Target, an EF-hand domain-containing protein from Polaribacter: MGAKESILRKIRILITNQFDTPEEAFSFFDSDKDGRLKVSEIKRLLKDAEVNGFLRGIVASELLKGYDNSGDDTINWEEFKIAISELERDL

Starting nanobody (VHH), numbered sequentially along the chain: QLQLVESGGGLVQAGGSMRLSCAASGSIVVYIMGWHRQAPGKQRELVAAILEENTRYDDSVKGRFTISRDNTKNTVYLQMNSLKVEDTAVYYCARISLLGPELNYWGQGTQVTVSS

A model of the two together, with the target as the first chain:
Amino acid sequence: MGAKESILRKIRILITNQFDTPEEAFSFFDSDKDGRLKVSEIKRLLKDAEVNGFLRGIVASELLKGYDNSGDDTINWEEFKIAISELERDL
Amino acid sequence: QLQLVESGGGLVQAGGSMRLSCAASGSIVVYIMGWHRQAPGKQRELVAAILEENTRYDDSVKGRFTISRDNTKNTVYLQMNSLKVEDTAVYYCARISLLGPELNYWGQGTQVTVSS
Repeated sequence: MGAKESILRKIRILITNQFDTPEEAFSFFDSDKDGRLKVSEIKRLLKDAEVNGFLRGIVASELLKGYDNSGDDTINWEEFKIAISELERDL
Repeated sequence: QLQLVESGGGLVQAGGSMRLSCAASGSIVVYIMGWHRQAPGKQRELVAAILEENTRYDDSVKGRFTISRDNTKNTVYLQMNSLKVEDTAVYYCARISLLGPELNYWGQGTQVTVSS
């Protein structure tokens, strides 16, 4: 299992265990309510998904690379939804 | 099974440089690769990690060590500059699992000894 698949699996487990919907999860981690998950919020999501602290920076960078289609170093709701959809399609 | 073989260790004077290599028996492209070290009487510690072009370093080696990889050779490198006596350790290459360190693949290690 590659790194991308492992990251998405850990995020799916977090969402399934702690939230009713992906929308609720996005709203929870978007702490300043600007409709975007910035690097710090992505790292907090990864901490709650039990990603090792040394590795969170690499993992956050990989998520942005794969799903930051707007190129603004954040993940908005549509990009987040695409990431979750790809996880289910890839499983 | 994936095999990782380290090479390039040895004796070097403080202030010197050394390059470690880690040859993998299979593709490393989609994996987090890293270098750990273990000094006598200490726990094994992660000092550098790489995923694609993204790198991370322990503060004790930042600015002195550089991790890199060559995907066509399935090889990971650790360039160590400005070596200090406290860098003396066995250095291990790893394919790092996000699911826990017990699921890592490890090399056998290569000794680096830095003399004053």

All structures and binding effects here are model predictions, and experiments might show otherwise.

## Step 1: L51Y/R56I

The predicted interface of L51Y/R56I was far worse than that of the starting design, which remained the current lead. In CDR2, Leu51 had rested against target Ala3, Ile58 and Glu62, and Arg56 against target Phe54 and Ile58. The variant could not be placed reliably, and neither mutation could be blamed alone.

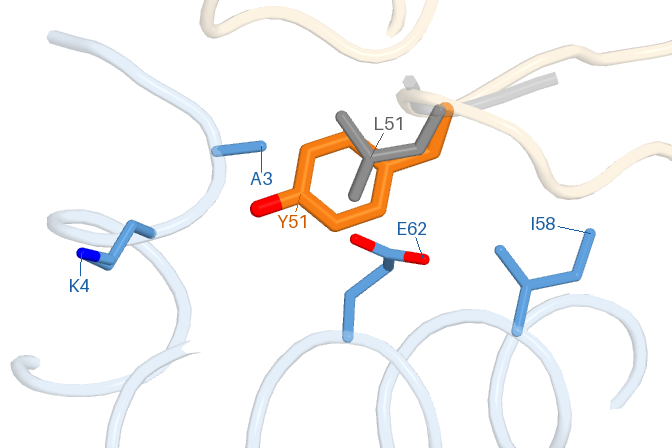
L51Y beside target Ala3, Ile58 and Glu62, with the old side chain gray, the new one orange and target residues blue. Each close-up shows one of several predicted models, with close polar atoms joined by dashes; the discussion ignores those that don't recur across predictions.

## Step 2: A49Y/R56K

In short, the prediction for A49Y/R56K was far worse. Ala49 in CDR2 had grazed target Phe54, Leu55 and Ile58, the hydrophobic patch also used by binder Arg56. No dependable binding mode emerged. Tyrosine may have been too large for this space, although the accompanying lysine could also have contributed.

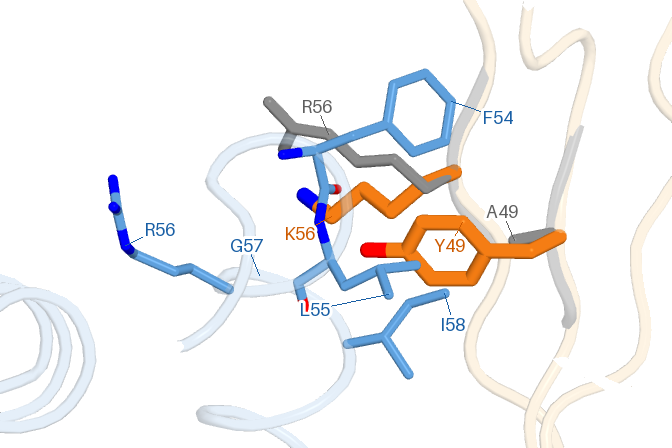
A49Y/R56K laid onto the earlier design's pose, near target Phe54, Leu55 and Ile58.

## Step 3: E53W/T55F

E53W/T55F produced weaker predicted binding. In CDR2, Glu53 had formed a salt bridge with target Lys65, while Thr55 had only brushed target Ile58. Losing the charge pair was a plausible cost, but the variant's position was too uncertain to show what either aromatic ring did.

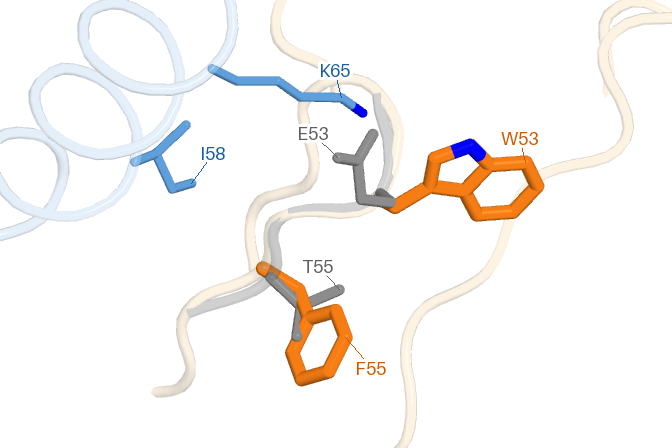
E53W/T55F with target Ile58 and Lys65.

## Step 4: I50W

The model indicated that I50W weakened the interface. Ile50 in CDR2 had made only marginal contact with target Ile58, and the variant had no reliable placement. Lost contacts did not explain the result; the bulky indole may instead have disturbed the binder's local structure.

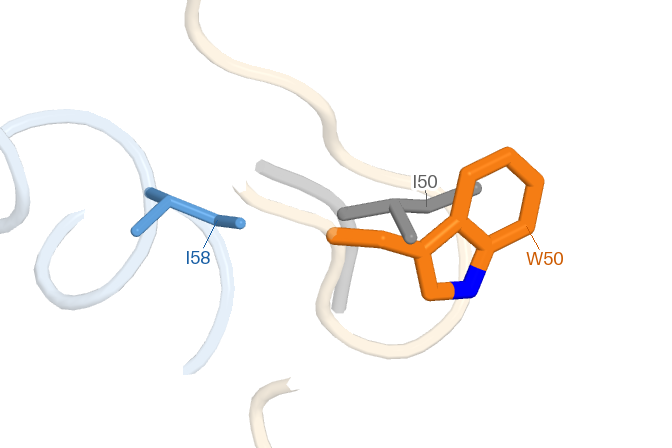
I50W near target Ile58.

## Step 5: N54F

The computed interface of N54F was far better than that of the current lead, and the mutation was carried forward. Asn54 in CDR2 had lain against target Ile58 and Ser61. Phenylalanine kept those contacts and reached target Glu62 and Lys65, while binder Glu52 and Glu53 gained packing against that lysine. The ring probably suited this helical surface because it could cover both the isoleucine and the aliphatic stems of the charged side chains.

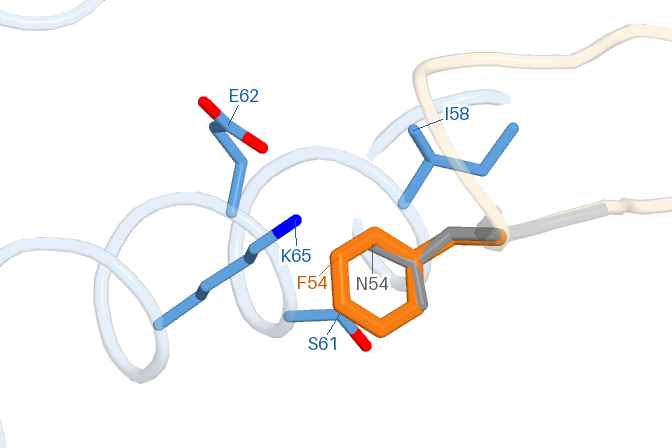
N54F with target Ile58, Ser61, Glu62 and Lys65.

## Step 6: L98Q

Put briefly, L98Q was predicted to be far worse than the N54F lead. Leu98 in CDR3 had nestled among target Ser6, Ile7, Leu55 and Val59, with a backbone hydrogen bond to target Lys10. The variant gave no convincing complex, probably because a polar amide was poorly suited to this largely hydrophobic site.

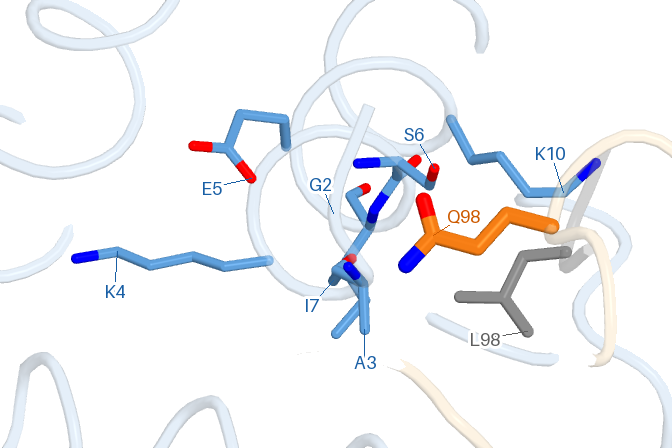
L98Q superimposed on the earlier design's pose, near target Ser6, Ile7 and Lys10.

## Step 7: I50Y/F54L

I50Y/F54L led to much weaker modelled binding. Binder Ile50 had scarcely met target Ile58, whereas binder Phe54 had spanned target Ile58, Ser61, Glu62 and Lys65. The new contacts could not be assigned with confidence. Both mutations were suspect, since one removed the ring gained in step 5 and the other added bulk where tryptophan had fared poorly.

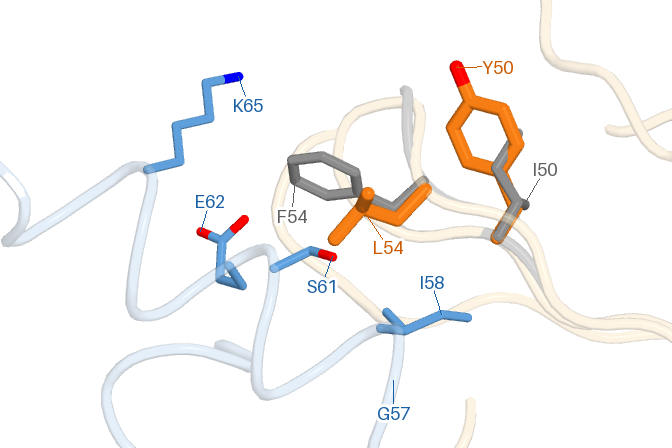
I50Y/F54L laid onto the earlier design's pose, near target Ile58, Ser61, Glu62 and Lys65.

## Step 8: V30Q/R56N

According to the model, V30Q/R56N strengthened the interface, and both mutations joined N54F in the current lead. In CDR1, Gln30 kept the main-chain hydrogen bond to target Ala3 but lost valine's packing against target Gly2. Binder Asn56 retained arginine's contacts with target Phe54 and Ile58 and added a hydrogen bond to the backbone of target Phe54, a residue against which binder Ala49 now also settled. The short amide's new bond offered a plausible explanation, but neither mutation was tested alone.

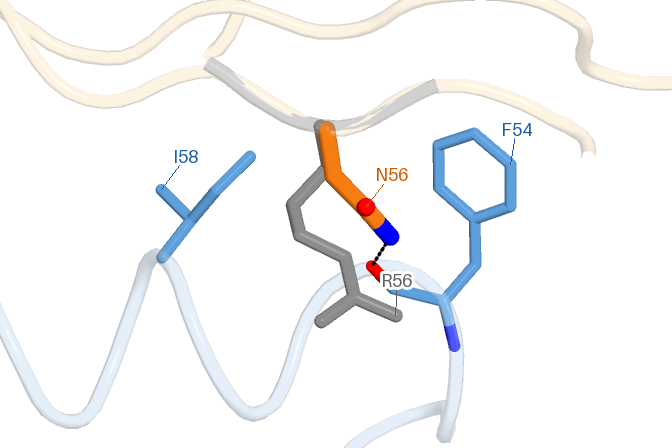
R56N with target Phe54 and Ile58.

## Step 9: E52T/F54L

The interface of E52T/F54L was expected to be far worse than that of the current lead. Binder Glu52 had contacted target Glu62 and Lys65, lying near the like charge of the first and forming a salt bridge with the second. Threonine replaced all this with a hydrogen bond to Glu62. Binder Leu54 kept the ring's other contacts but missed Lys65, and binder Leu51 and Asn56 lost their packing against target Ile58. These losses apparently outweighed any relief from charge repulsion.

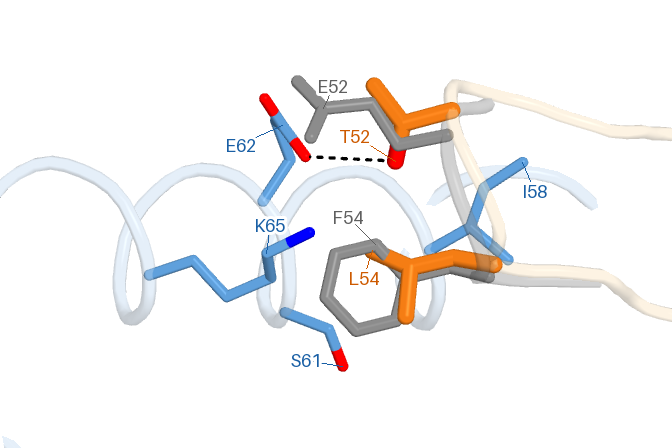
E52T/F54L with target Ile58, Ser61, Glu62 and Lys65.

## Step 10: L51D

The computed verdict on L51D was far worse. Binder Leu51 had sat against target Ala3, Ile58 and Glu62, and no trustworthy arrangement was found with aspartate. The mutation likely removed hydrophobic packing while bringing a negative charge close to target Glu62.

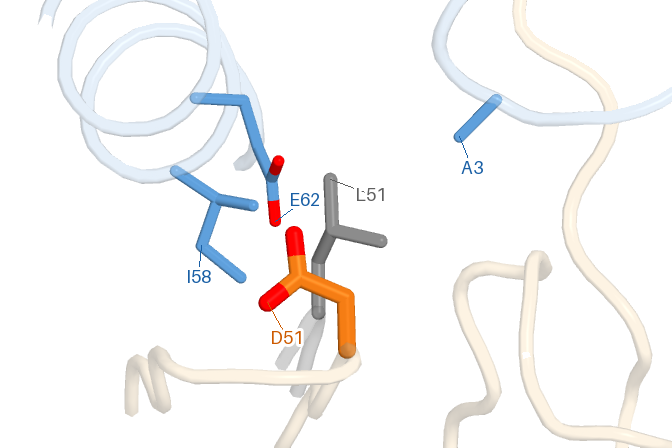
L51D with target Ala3, Ile58 and Glu62.

## Step 11: F54N

The reversion F54N produced weaker predicted binding. Binder Asn54 still met target Ile58 and formed a hydrogen bond to target Glu62, but lacked the ring's packing against Ser61, Glu62 and Lys65. Binder Asn56 also lost its contact with target Ile58. The added polar bond seemed a poor substitute for broad coverage of the helix.

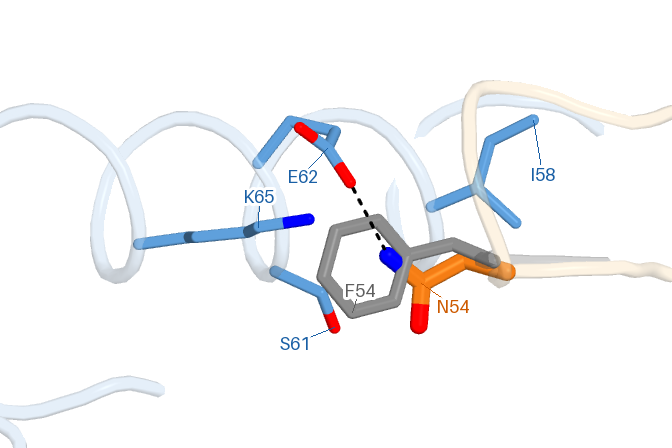
F54N with target Ile58, Ser61, Glu62 and Lys65.

## Step 12: A49F/Y57H

The model indicated that A49F/Y57H greatly weakened the interface. Binder Ala49 had been seated against target Phe54, which binder Tyr57 only skimmed. The variant could not be positioned reliably. As in step 2, an aromatic ring at position 49 may have caused crowding, though both tests included a second mutation.

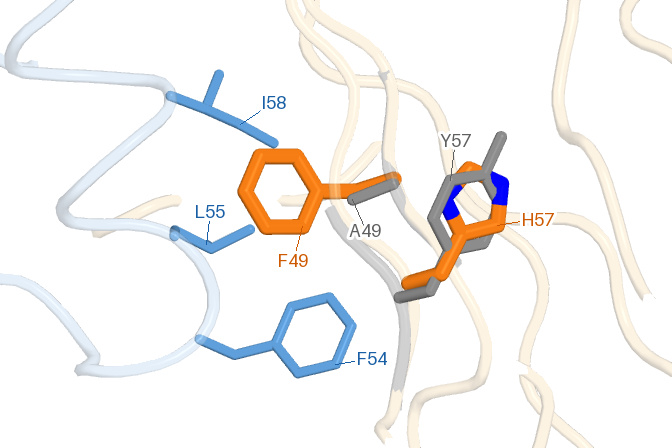
A49F/Y57H superimposed on the earlier design's pose, near target Phe54, Leu55 and Ile58.

## Step 13: Y31L/F54N

The predicted interface of Y31L/F54N was far worse than that of the current lead. Tyr31 in CDR1 had rested on target Gly2, whereas leucine only grazed target Met1 and Gly2. Binder Asn54 reached just target Ile58 and Ser61. The salt bridge from binder Glu52 to target Lys65 disappeared, as did packing between binder Asn56 and target Ile58. The decline exceeded that of F54N alone, suggesting an added cost from Y31L.

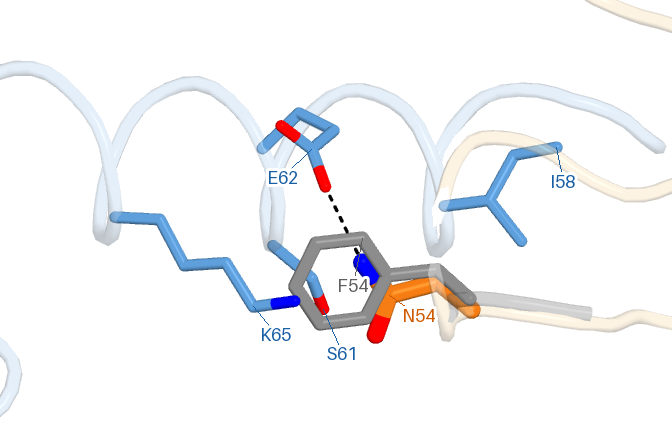
F54N beside target Ile58, Ser61, Glu62 and Lys65.

## Step 14: Q30Y

In a word, the prediction for Q30Y was neutral, and Gln30 was retained. Both binder residues made the same backbone-to-backbone hydrogen bond with target Ala3. That bond does not involve the side chain, which probably explained the tolerance.

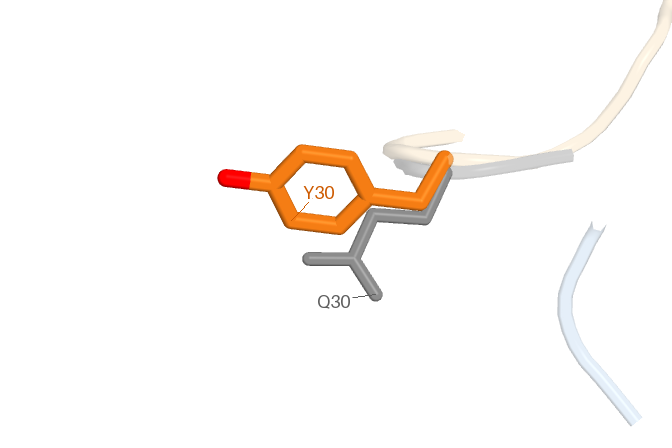
Q30Y, with no target residue close enough to be drawn.

## Step 15: Y31F

Y31F left predicted binding essentially unaltered, and the current lead kept Tyr31. Phenylalanine lay against target Gly2 as tyrosine had. Glycine leaves the backbone accessible to a flat ring, and the hydroxyl appeared to add little.

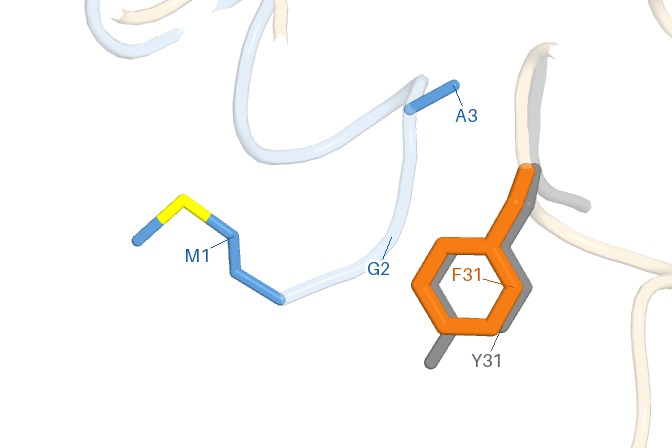
Y31F with target Met1, Gly2 and Ala3.

## Step 16: F54N/T55N

In the model, F54N/T55N weakened the interface. Of the ring's contacts, binder Asn54 kept only target Ile58, while binder Asn55 remained as peripheral to Ile58 as threonine had been. The result resembled F54N alone, so loss of the ring was probably sufficient to explain it.

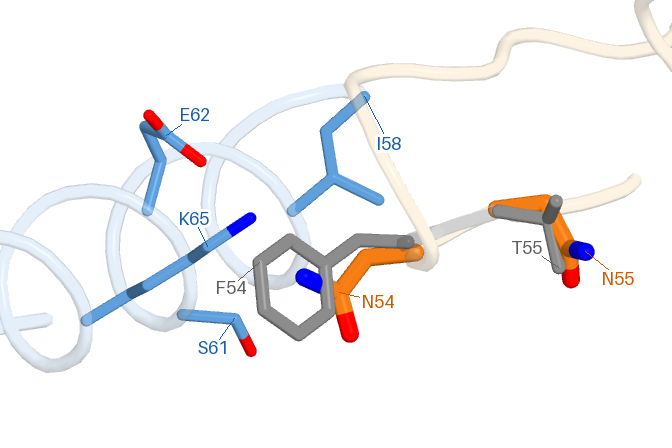
F54N/T55N with target Ile58, Ser61, Glu62 and Lys65.

## Step 17: N56L/D58V

The computed interface of N56L/D58V was far worse than that of the current lead. Binder Asn56 had contacted target Phe54 and Ile58 and hydrogen-bonded to the former's backbone, while binder Asp58 had hardly reached that phenylalanine. No reliable complex was obtained. Leucine's side chain cannot form such a bond, but removing the aspartate may also have unsettled CDR2.

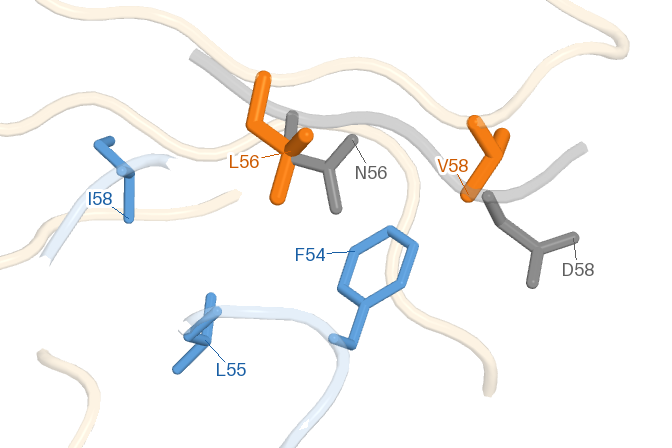
N56L/D58V with target Phe54, Leu55 and Ile58.

## Step 18: Y31R

Summed up, the prediction for Y31R was far worse. Arginine exchanged the ring's packing against target Gly2 for glancing contact with target Met1 and Gly2. Binder Glu52 also lost its salt bridge to target Lys65 and its proximity to target Glu62. Together with steps 13 and 15, this suggested that an aromatic residue at position 31 helped seat the wider interface.

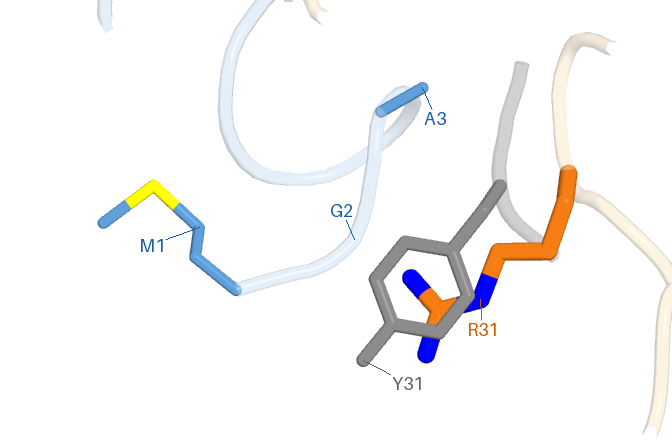
Y31R with target Met1, Gly2 and Ala3.

## Step 19: L99D

L99D produced tighter predicted binding and was carried forward. Leu99 in CDR3 had only brushed target Met1, Ser6, Arg9 and Lys10, whereas aspartate formed salt bridges with Arg9 and Lys10. Neighbouring binder Leu98 gained packing against target Lys10 but lost it against target Leu55 and Val59. Pairing an acid with this basic patch apparently more than repaid that loss.

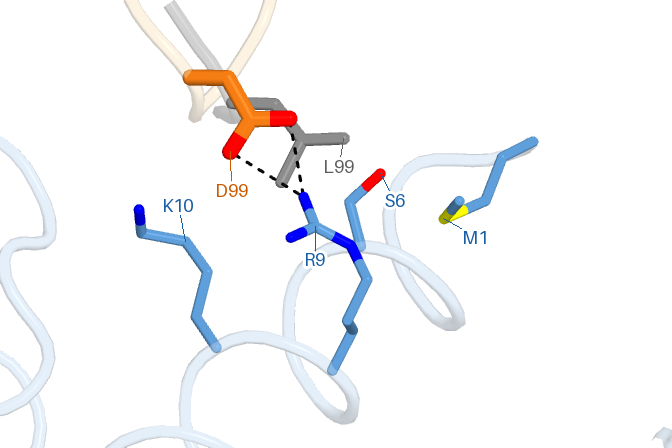
L99D with target Met1, Ser6, Arg9 and Lys10.

## Final design and target preferences

The best design overall carried V30Q/N54F/R56N/L99D. Its interface was confidently modelled and was predicted to be far better than that of the start.

Final sequence: QLQLVESGGGLVQAGGSMRLSCAASGSIVQYIMGWHRQAPGKQRELVAAILEEFTNYDDSVKGRFTISRDNTKNTVYLQMNSLKVEDTAVYYCARISLDGPELNYWGQGTQVTVSS

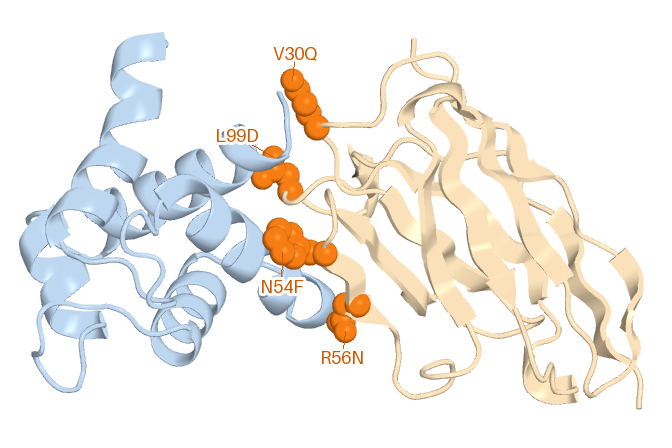
The whole final complex, with the target pale blue, the binder pale orange and side chains that differ from the start as orange spheres.

The predictions favored a binder that covered the target's helical surface from Phe54 to Lys65 with CDR2 and held its N-terminal region with CDR1 and CDR3. Single mutations gave the clearest support for phenylalanine at binder position 54, leucines at 51 and 98, tyrosine or phenylalanine at 31, and aspartate at 99 facing target Arg9 and Lys10.

Paired mutations gave less direct support for a small residue at binder position 49, asparagine at 56 bonding to the target backbone, and glutamates at 52 and 53 beside target Lys65. Binder position 30 accepted either glutamine or tyrosine. Binder Ile32 and Leu46, which contacted target Ala3 and Phe54 respectively, were never varied.

The predictions disfavored polar or charged replacements for the binder leucines at 51 and 98, loss of the rings at 31 and 54, and bulky aromatics at 50 and probably 49.